Biochemist: The site on this DUF3307 domain-containing protein from Actinomadura atramentaria is a mostly helical surface, with greasy side chains beside threonines, a glutamine and an arginine. How does a minibinder cover the nonpolar parts without stranding the polar ones?

The target is: MTTATTHPVTYAVTLVTALVAHHVADHWIQTGTQAERKQDPGLAGTWAAARHVLTYTATLSAILALVAWRTGITYDPRRAALAALITAITHFIVDRGYSLKWIADHCGKGGFVRLGNRETAPAGTGAYALDQGWHLGWLLIATLILA

The starting binder is: RRRRRRRQLSYIKQLLKKLIAASKHDPDAAPAYGLSFFFDLVAYLQDDDDDEEDMRDFIKAYASAFGLDDVVDFIDALDDDR

This is the structural model for those sequences.
């Protein structure tokens, strides 16, 4: 039978767990050096962003696996790989910084992305709001694939 | 410093191989390898002194762990090149 029935409870647990893991990975696991260097030009910035994306993906996977183990949820490994790839790519794209501003400028959010004082309240800026919205939106898509 | 980082990476690669094997053949051992792999990987990636050679070493370790020998050979060719 190719008609898979996604149980709403399984999806809800998956999504909520992924949202928790996102905040742990982005705000607690990411180092200050990773955060500072990931927007640097060239290969150094690329590798810094990649290191963060790798730790983010590892954290997401570990937390989802723990919850799945405790609750009896099982995931298809191919769907898990695709979901992980999607979150990694979309996270990498905007964490480089310039791409978020480019996207915002082309979606009528150019003014919004520049709001706020990053030096005194980095989590209170328009850029932070758009960045988090992007990551959570793609995480919704990834969890729809995973579950 | 470089030798320490390579030894660290070699150990992480070994853990990944053991985790993959345990997932297929010894599921009771898999959580222990998974936990060790996660913490050691995160610790490696959080090192502030990370550079381009560390990046190349990491890519080779992952490619080797998944049997992607063409990727390992490509990176090795870059190391020999000026």
């Amino acid at each position: 039978m190719t008609t898979a029935t996604t149980h709403p409870v399984t999806y809800a647990v998956t999504l909520v767990t992924a949202l928790v893991a996102h905040h742990v990975a982005d705000h607690w696991i990411q180092t200050g050096t990773q955060a500072e260097r990931k927007q640097d030009p060239g290969l150094a910035g690329t590798w810094a962003a990649a290191r963060h994306v790798l730790t983010y993906t590892a954290t997401l996977s570990a937390i989802l696996a723990l919850v799945a183990w405790r609750t009896g949820i099982t995931y298809d490994p191919r769907r898990a790989a695709l979901a992980a790839l999607i979150t990694a790519i979309t996270h990498f794209i905007v964490d480089r910084g310039y791409s978020l501003k480019w996207i915002a400028d082309h979606c009528g959010k150019g003014g919004f992305v520049r709001l706020g004082n990053r030096e005194t309240a980095p989590a209170g800026t328009g850029a932070y709001a758009l960045d988090q919205g992007w990551h959570l939106g793609w995480l919704l898509i990834a969890t729809l694939i995973l579950a | 410093r470089r030798r320490r980082r390579r030894r660290q990476l070699s150990y992480i690669k070994q853990l990944l191989k053991k985790l993959i094997a345990a997932s297929k053949h010894d599921p009771d051992a898999a959580p222990a390898y998974g936990l060790s792999f996660f913490f050691d990987l995160v610790a490696y990636l959080q090192d502030d002194d990370d550079d381009e050679e560390d990046m190349r070493d990491f890519i080779k370790a992952y490619a080797s762990a998944f049997g992607l020998d063409d990727v390992v050979d490509f990176i090795d060719a870059l190391d020999d090149d000026r």

Structural biologist: Every structure and binding verdict here comes from computation, not experiment. Initially, the binder's second helix lays F38, L45 and Q46 against the target. A loop presents D48 and D50, and the third helix adds E52, M55 and F58. Each variant is compared with the reference, the best design so far.

Biochemist: What does Q46M do in the second helix?

Structural biologist: It is predicted to be harmless, and the reference stays. Methionine keeps the contact with target T31 and trades a hydrogen bond to the backbone of target I29 for packing against that residue. Binder D50 also loses its salt bridge to target R51, so gains and losses may cancel.

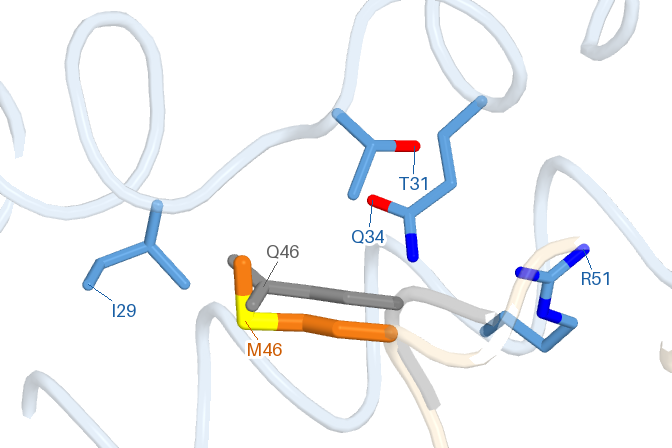
Q46M near target I29, T31, Q34 and R51, with the old side chain gray, the new one orange and target residues blue. Here and below, any dashes link polar atoms that lie close in one sampled model; the description keeps to bonds found in a majority of the models.

Biochemist: And E52R with D54E, in the third helix?

Structural biologist: The pair is predicted to impair binding. E52 rests against target L43, while D54 has no stable partner. The variant has no reliable placement, so charge reversal is only a possible cause.

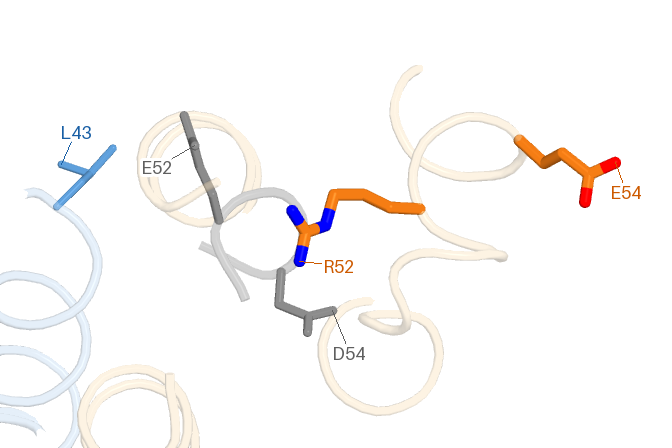
E52R and D54E overlaid on the reference pose, with target L43.

Biochemist: How about D47Q in the loop, plus F58Y?

Structural biologist: The predicted effect is negative, and the docking becomes uncertain. D47 only grazes target R51, but F58 lies against target W47 and L54, where an added hydroxyl may fit poorly. Either mutation could be responsible.

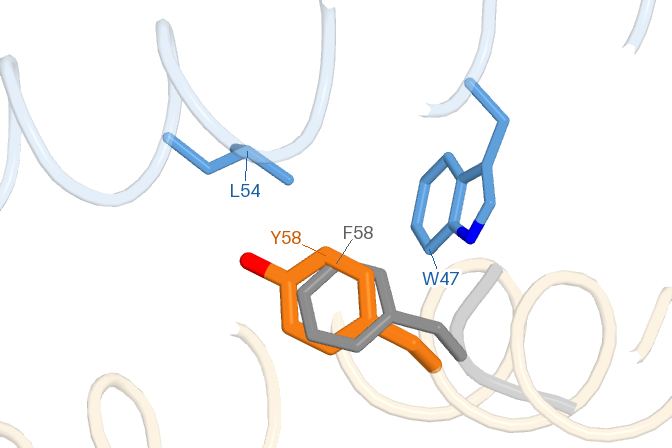
F58Y overlaid on the reference pose, with target W47 and L54.

Biochemist: What about V42M in the second helix, with R82Q at the C-terminus?

Structural biologist: The modelled interface improves, making this the reference. Valine hardly reaches target I29 and T55, whereas the longer methionine packs against both. Position 82 has no steady contact before or after, which points toward M42 without isolating it. Binder D48 gains a salt bridge to target R51, while binder L45 stops packing on R51, and binder D50 on target W47.

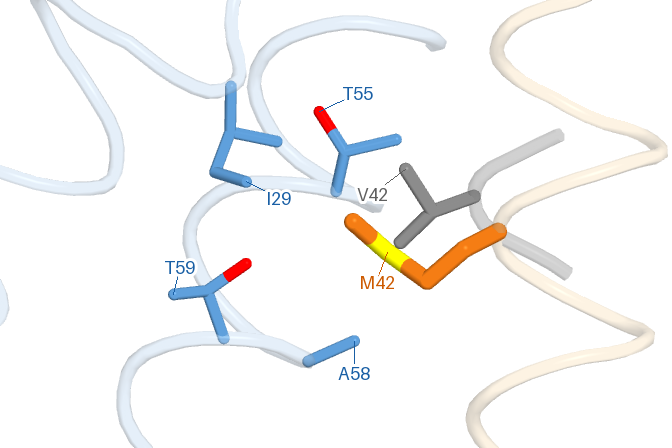
V42M with target I29, T55, A58 and T59.

Biochemist: What happens with L45K?

Structural biologist: It is predicted to be very harmful, leaving no dependable pose. The leucine sits on target L54 and T55, and its backbone hydrogen-bonds to target Q34 and R51. Lysine probably brings a positive charge into a snug, largely nonpolar spot near that arginine.

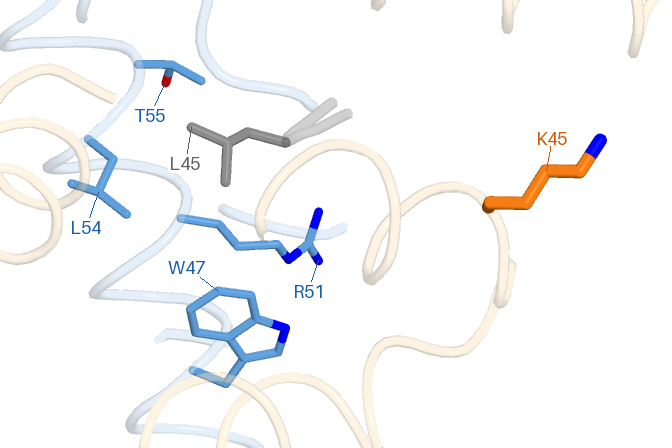
L45K overlaid on the reference pose, with target W47, R51, L54 and T55.

Biochemist: And the loop pair D47N and D48E?

Structural biologist: They are computed to be unfavorable, with an uncertain pose. D48 hydrogen-bonds to target T31 and T33 and pairs with target R51. Glutamate keeps the charge but may overshoot those partners, although D47N also removes a charge near R51.

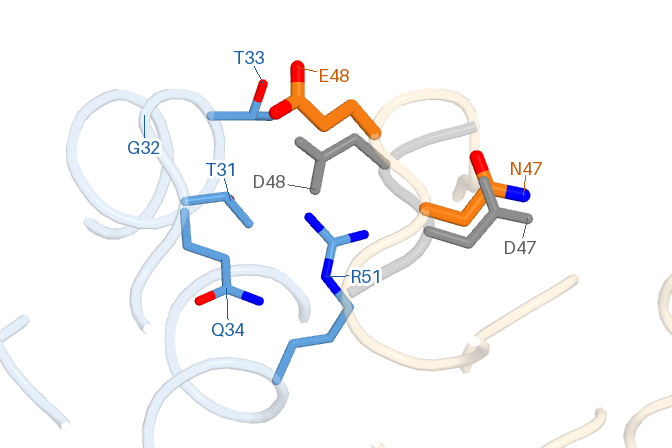
D47N and D48E with target T31, G32, T33, Q34 and R51.

Biochemist: What do M55F and F58Q do to the third helix?

Structural biologist: The modelled interface deteriorates sharply. M55 and F58 flank target W47, also touching target L43 and L54, respectively. A rigid ring replaces the flexible chain and a polar amide replaces the existing ring. Either might spoil that cover, and no convincing pose emerges.

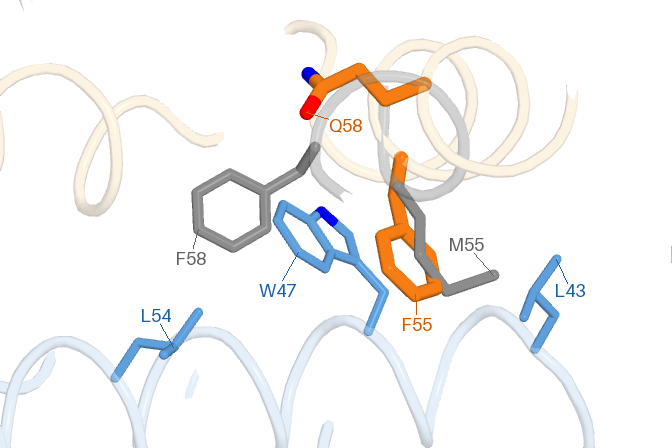
M55F and F58Q with target L43, W47 and L54.

Biochemist: What about D50A alone?

Structural biologist: The predicted effect is strongly negative, with no trustworthy docking. The aspartate hydrogen-bonds to target W47 and forms a salt bridge with target R51. Alanine's side chain can do neither, and this variant cannot tell us which matters more.

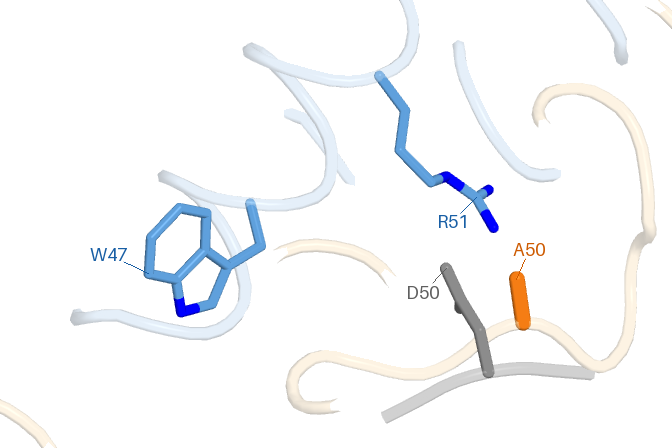
D50A with target W47 and R51.

Biochemist: And L41A, in the second helix?

Structural biologist: It is predicted to impair binding severely, and the pose becomes unreliable. L41 has no steady target contact, so the contacts don't explain this. It may support the binder's own fold.

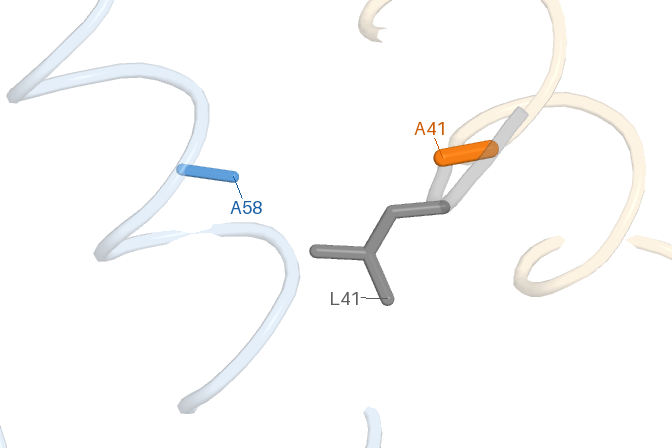
L41A with target A58.

Biochemist: How does Q46M fare on the present reference?

Structural biologist: Here it is predicted to be helpful, and it is carried forward. Methionine again gives up the hydrogen bond and packs on target I29 and T31, while binder D48 gains a hydrogen bond to the backbone of target T33. The background now includes V42M and R82Q, so perhaps the two methionines cover I29 better together. A neutral mutation can deserve another look once its neighbors change.

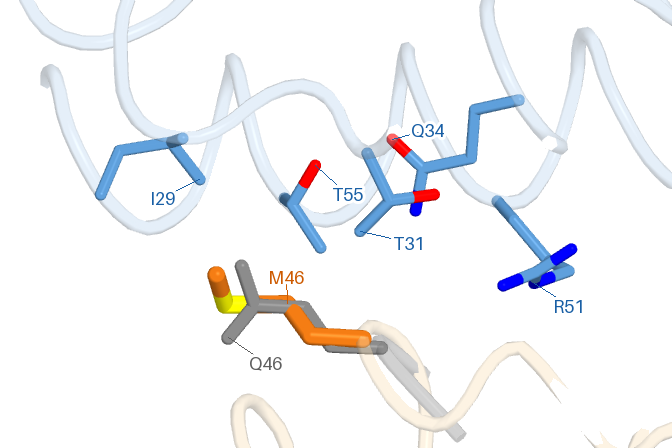
Q46M with target I29, T31, Q34, R51 and T55.

Biochemist: What comes of F38Y with L45H?

Structural biologist: They are computed to be highly unfavorable, with no credible placement. F38 covers target A58 and A62, and L45 now contacts target W47 as well as L54 and T55. Both mutations add polar atoms to mostly nonpolar contacts, a plausible cost that I can't divide between them.

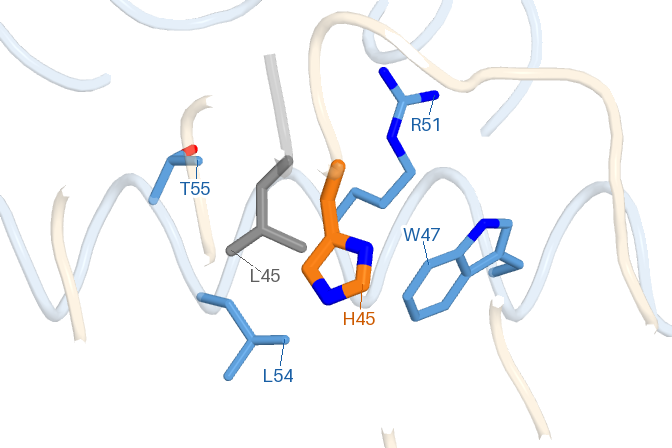
L45H overlaid on the reference pose, with target W47, R51, L54 and T55.

Biochemist: And R56F in the third helix, with D81A near the C-terminus?

Structural biologist: The pair is predicted to improve binding, and both enter the reference. Position 56 only brushes target L43 with either residue, and position 81 has no lasting contact. Phenylalanine may suit a leucine neighbor better, but the contacts leave the gain unexplained.

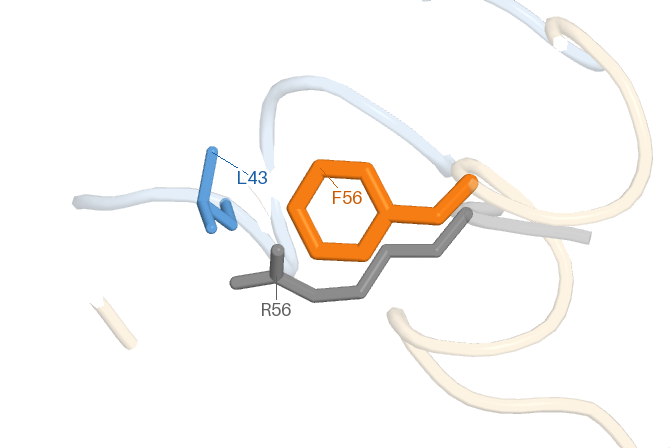
R56F with target L43.

Biochemist: What about L45F together with D47Q?

Structural biologist: The combination is predicted to be very harmful, and the docking is doubtful. Phenylalanine stays hydrophobic but may be too bulky for leucine's place among target W47, L54 and T55. D47Q, beside target R51, also appears in an earlier unfavorable pair, so it may share the blame.

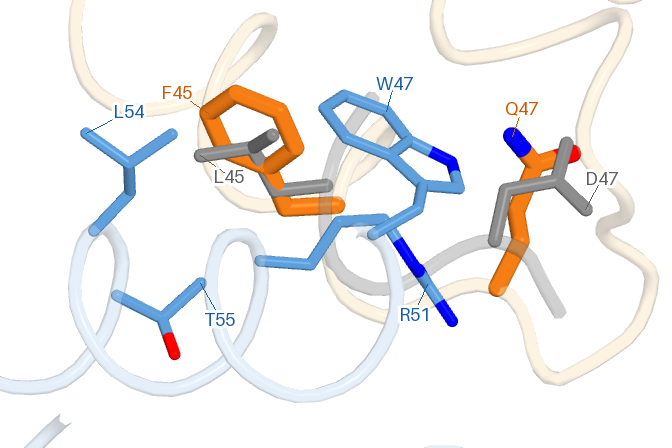
L45F and D47Q with target W47, R51, L54 and T55.

Biochemist: How do R3E, D50S and D80A fare together?

Structural biologist: The predicted effect is neutral, so none is kept. Positions 3 and 80 make no stable target contact. Serine loses the salt bridges D50 now makes with target R37 and R51, yet keeps the hydrogen bond to target W47 and the packing on R51. Binder F38 also picks up target T59. Set beside D50A, this suggests that the hydrogen bond matters more than the charge.

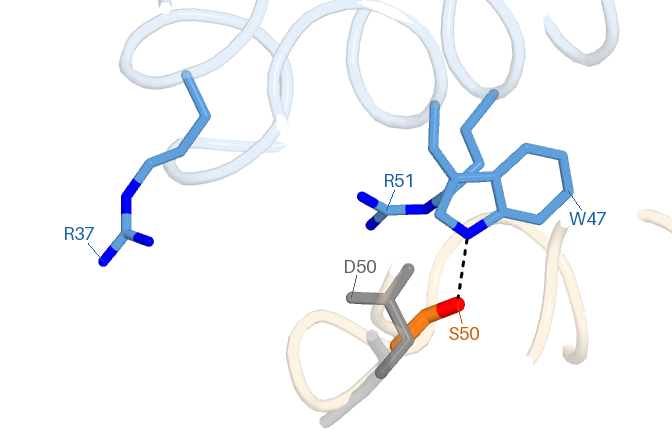
D50S with target R37, W47 and R51.

Biochemist: And I59G, in the third helix?

Structural biologist: It is computed to be favorable and joins the reference. Neither residue contacts the target steadily, and glycine usually destabilizes helices, so the reason is unclear. The binder's helices might settle differently.

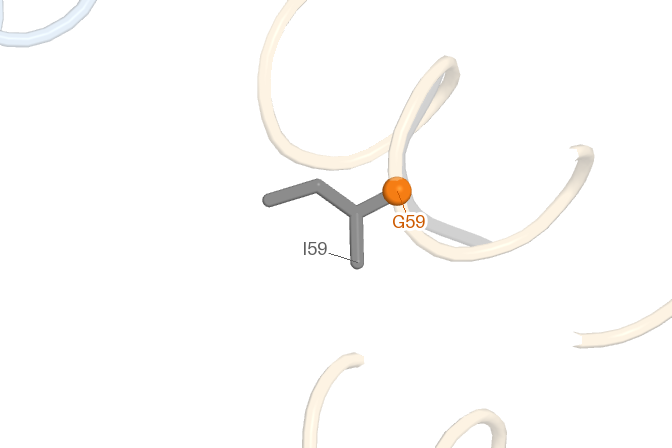
I59G, with no target residue close enough to be drawn.

Biochemist: What about L45I with Q82R?

Structural biologist: The modelled interface deteriorates greatly. Isoleucine packs on target R51, L54 and T55 but loses target W47 and the backbone hydrogen bond to target Q34. Binder M42 also loses target I29. Branching close to the backbone may shift the helix. However, Q82 has come to rest on target L43, which arginine hardly reaches, so both mutations could contribute.

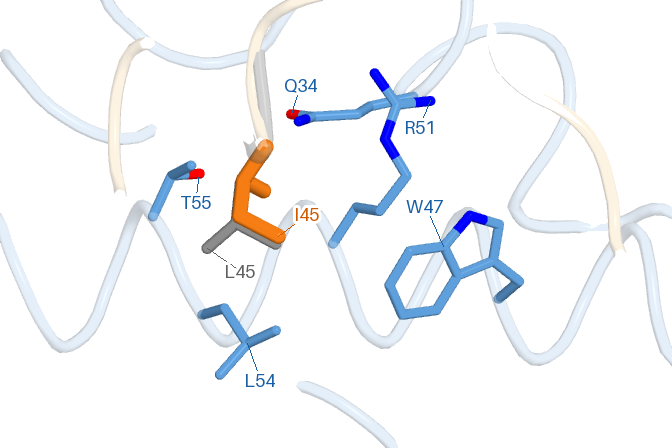
L45I with target Q34, W47, R51, L54 and T55.

Biochemist: And D40S, D50S and Y62I together?

Structural biologist: The predicted effect is positive, and all three are kept. S50 again holds the hydrogen bond to target W47 and packs on target R51 without the salt bridge. Positions 40 and 62 have no steady target contact, so the contacts don't reveal which mutation supplies the gain.

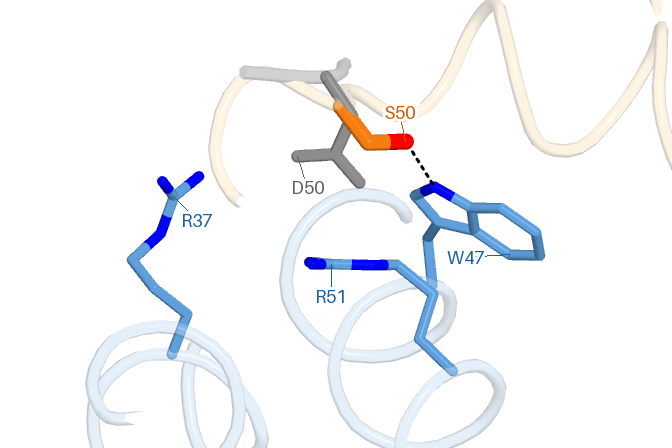
D50S with target R37, W47 and R51.

Biochemist: Which design is best overall?

Structural biologist: That last variant, carrying D40S, V42M, Q46M, D50S, R56F, I59G, Y62I, D81A and R82Q. It is predicted to bind far better than the start, with a confidently modelled interface.

Its sequence is: RRRRRRRQLSYIKQLLKKLIAASKHDPDAAPAYGLSFFFSLMAYLMDDDSDEEDMFDFGKAIASAFGLDDVVDFIDALDDAQ

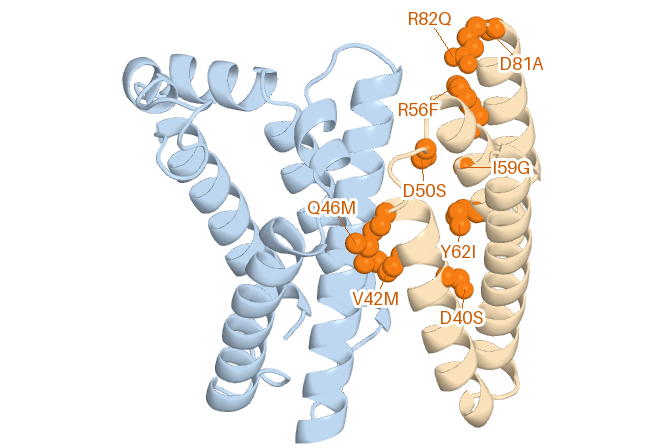
The final complex, with the target pale blue, the binder pale orange and side chains that differ from the start as orange spheres.

Biochemist: So what does this target want from a binder?

Structural biologist: The predictions favor a hydrophobic face with a precise polar loop. On the binder's second helix, F38 covers target A58, T59 and A62, while long, flexible M42 and M46 share target I29. Leucine suits position 45, among target W47, R51, L54 and T55. On the third helix, M55 and F58 flank target W47, and E52, M55 and F56 meet target L43.

In the loop, they favor a short carboxylate at 48 for target T31, T33 and R51, and a small hydrogen-bonding side chain at 50 for target W47, with charge apparently optional there.

They disfavor alanine at 41 or 50 and lysine at 45. With less certainty, since these mutations come in pairs, they also disfavor other shapes at 45, added polarity at 38 or 58, a ring at 55, arginine at 52, a longer acid at 48 and removing the charge at 47.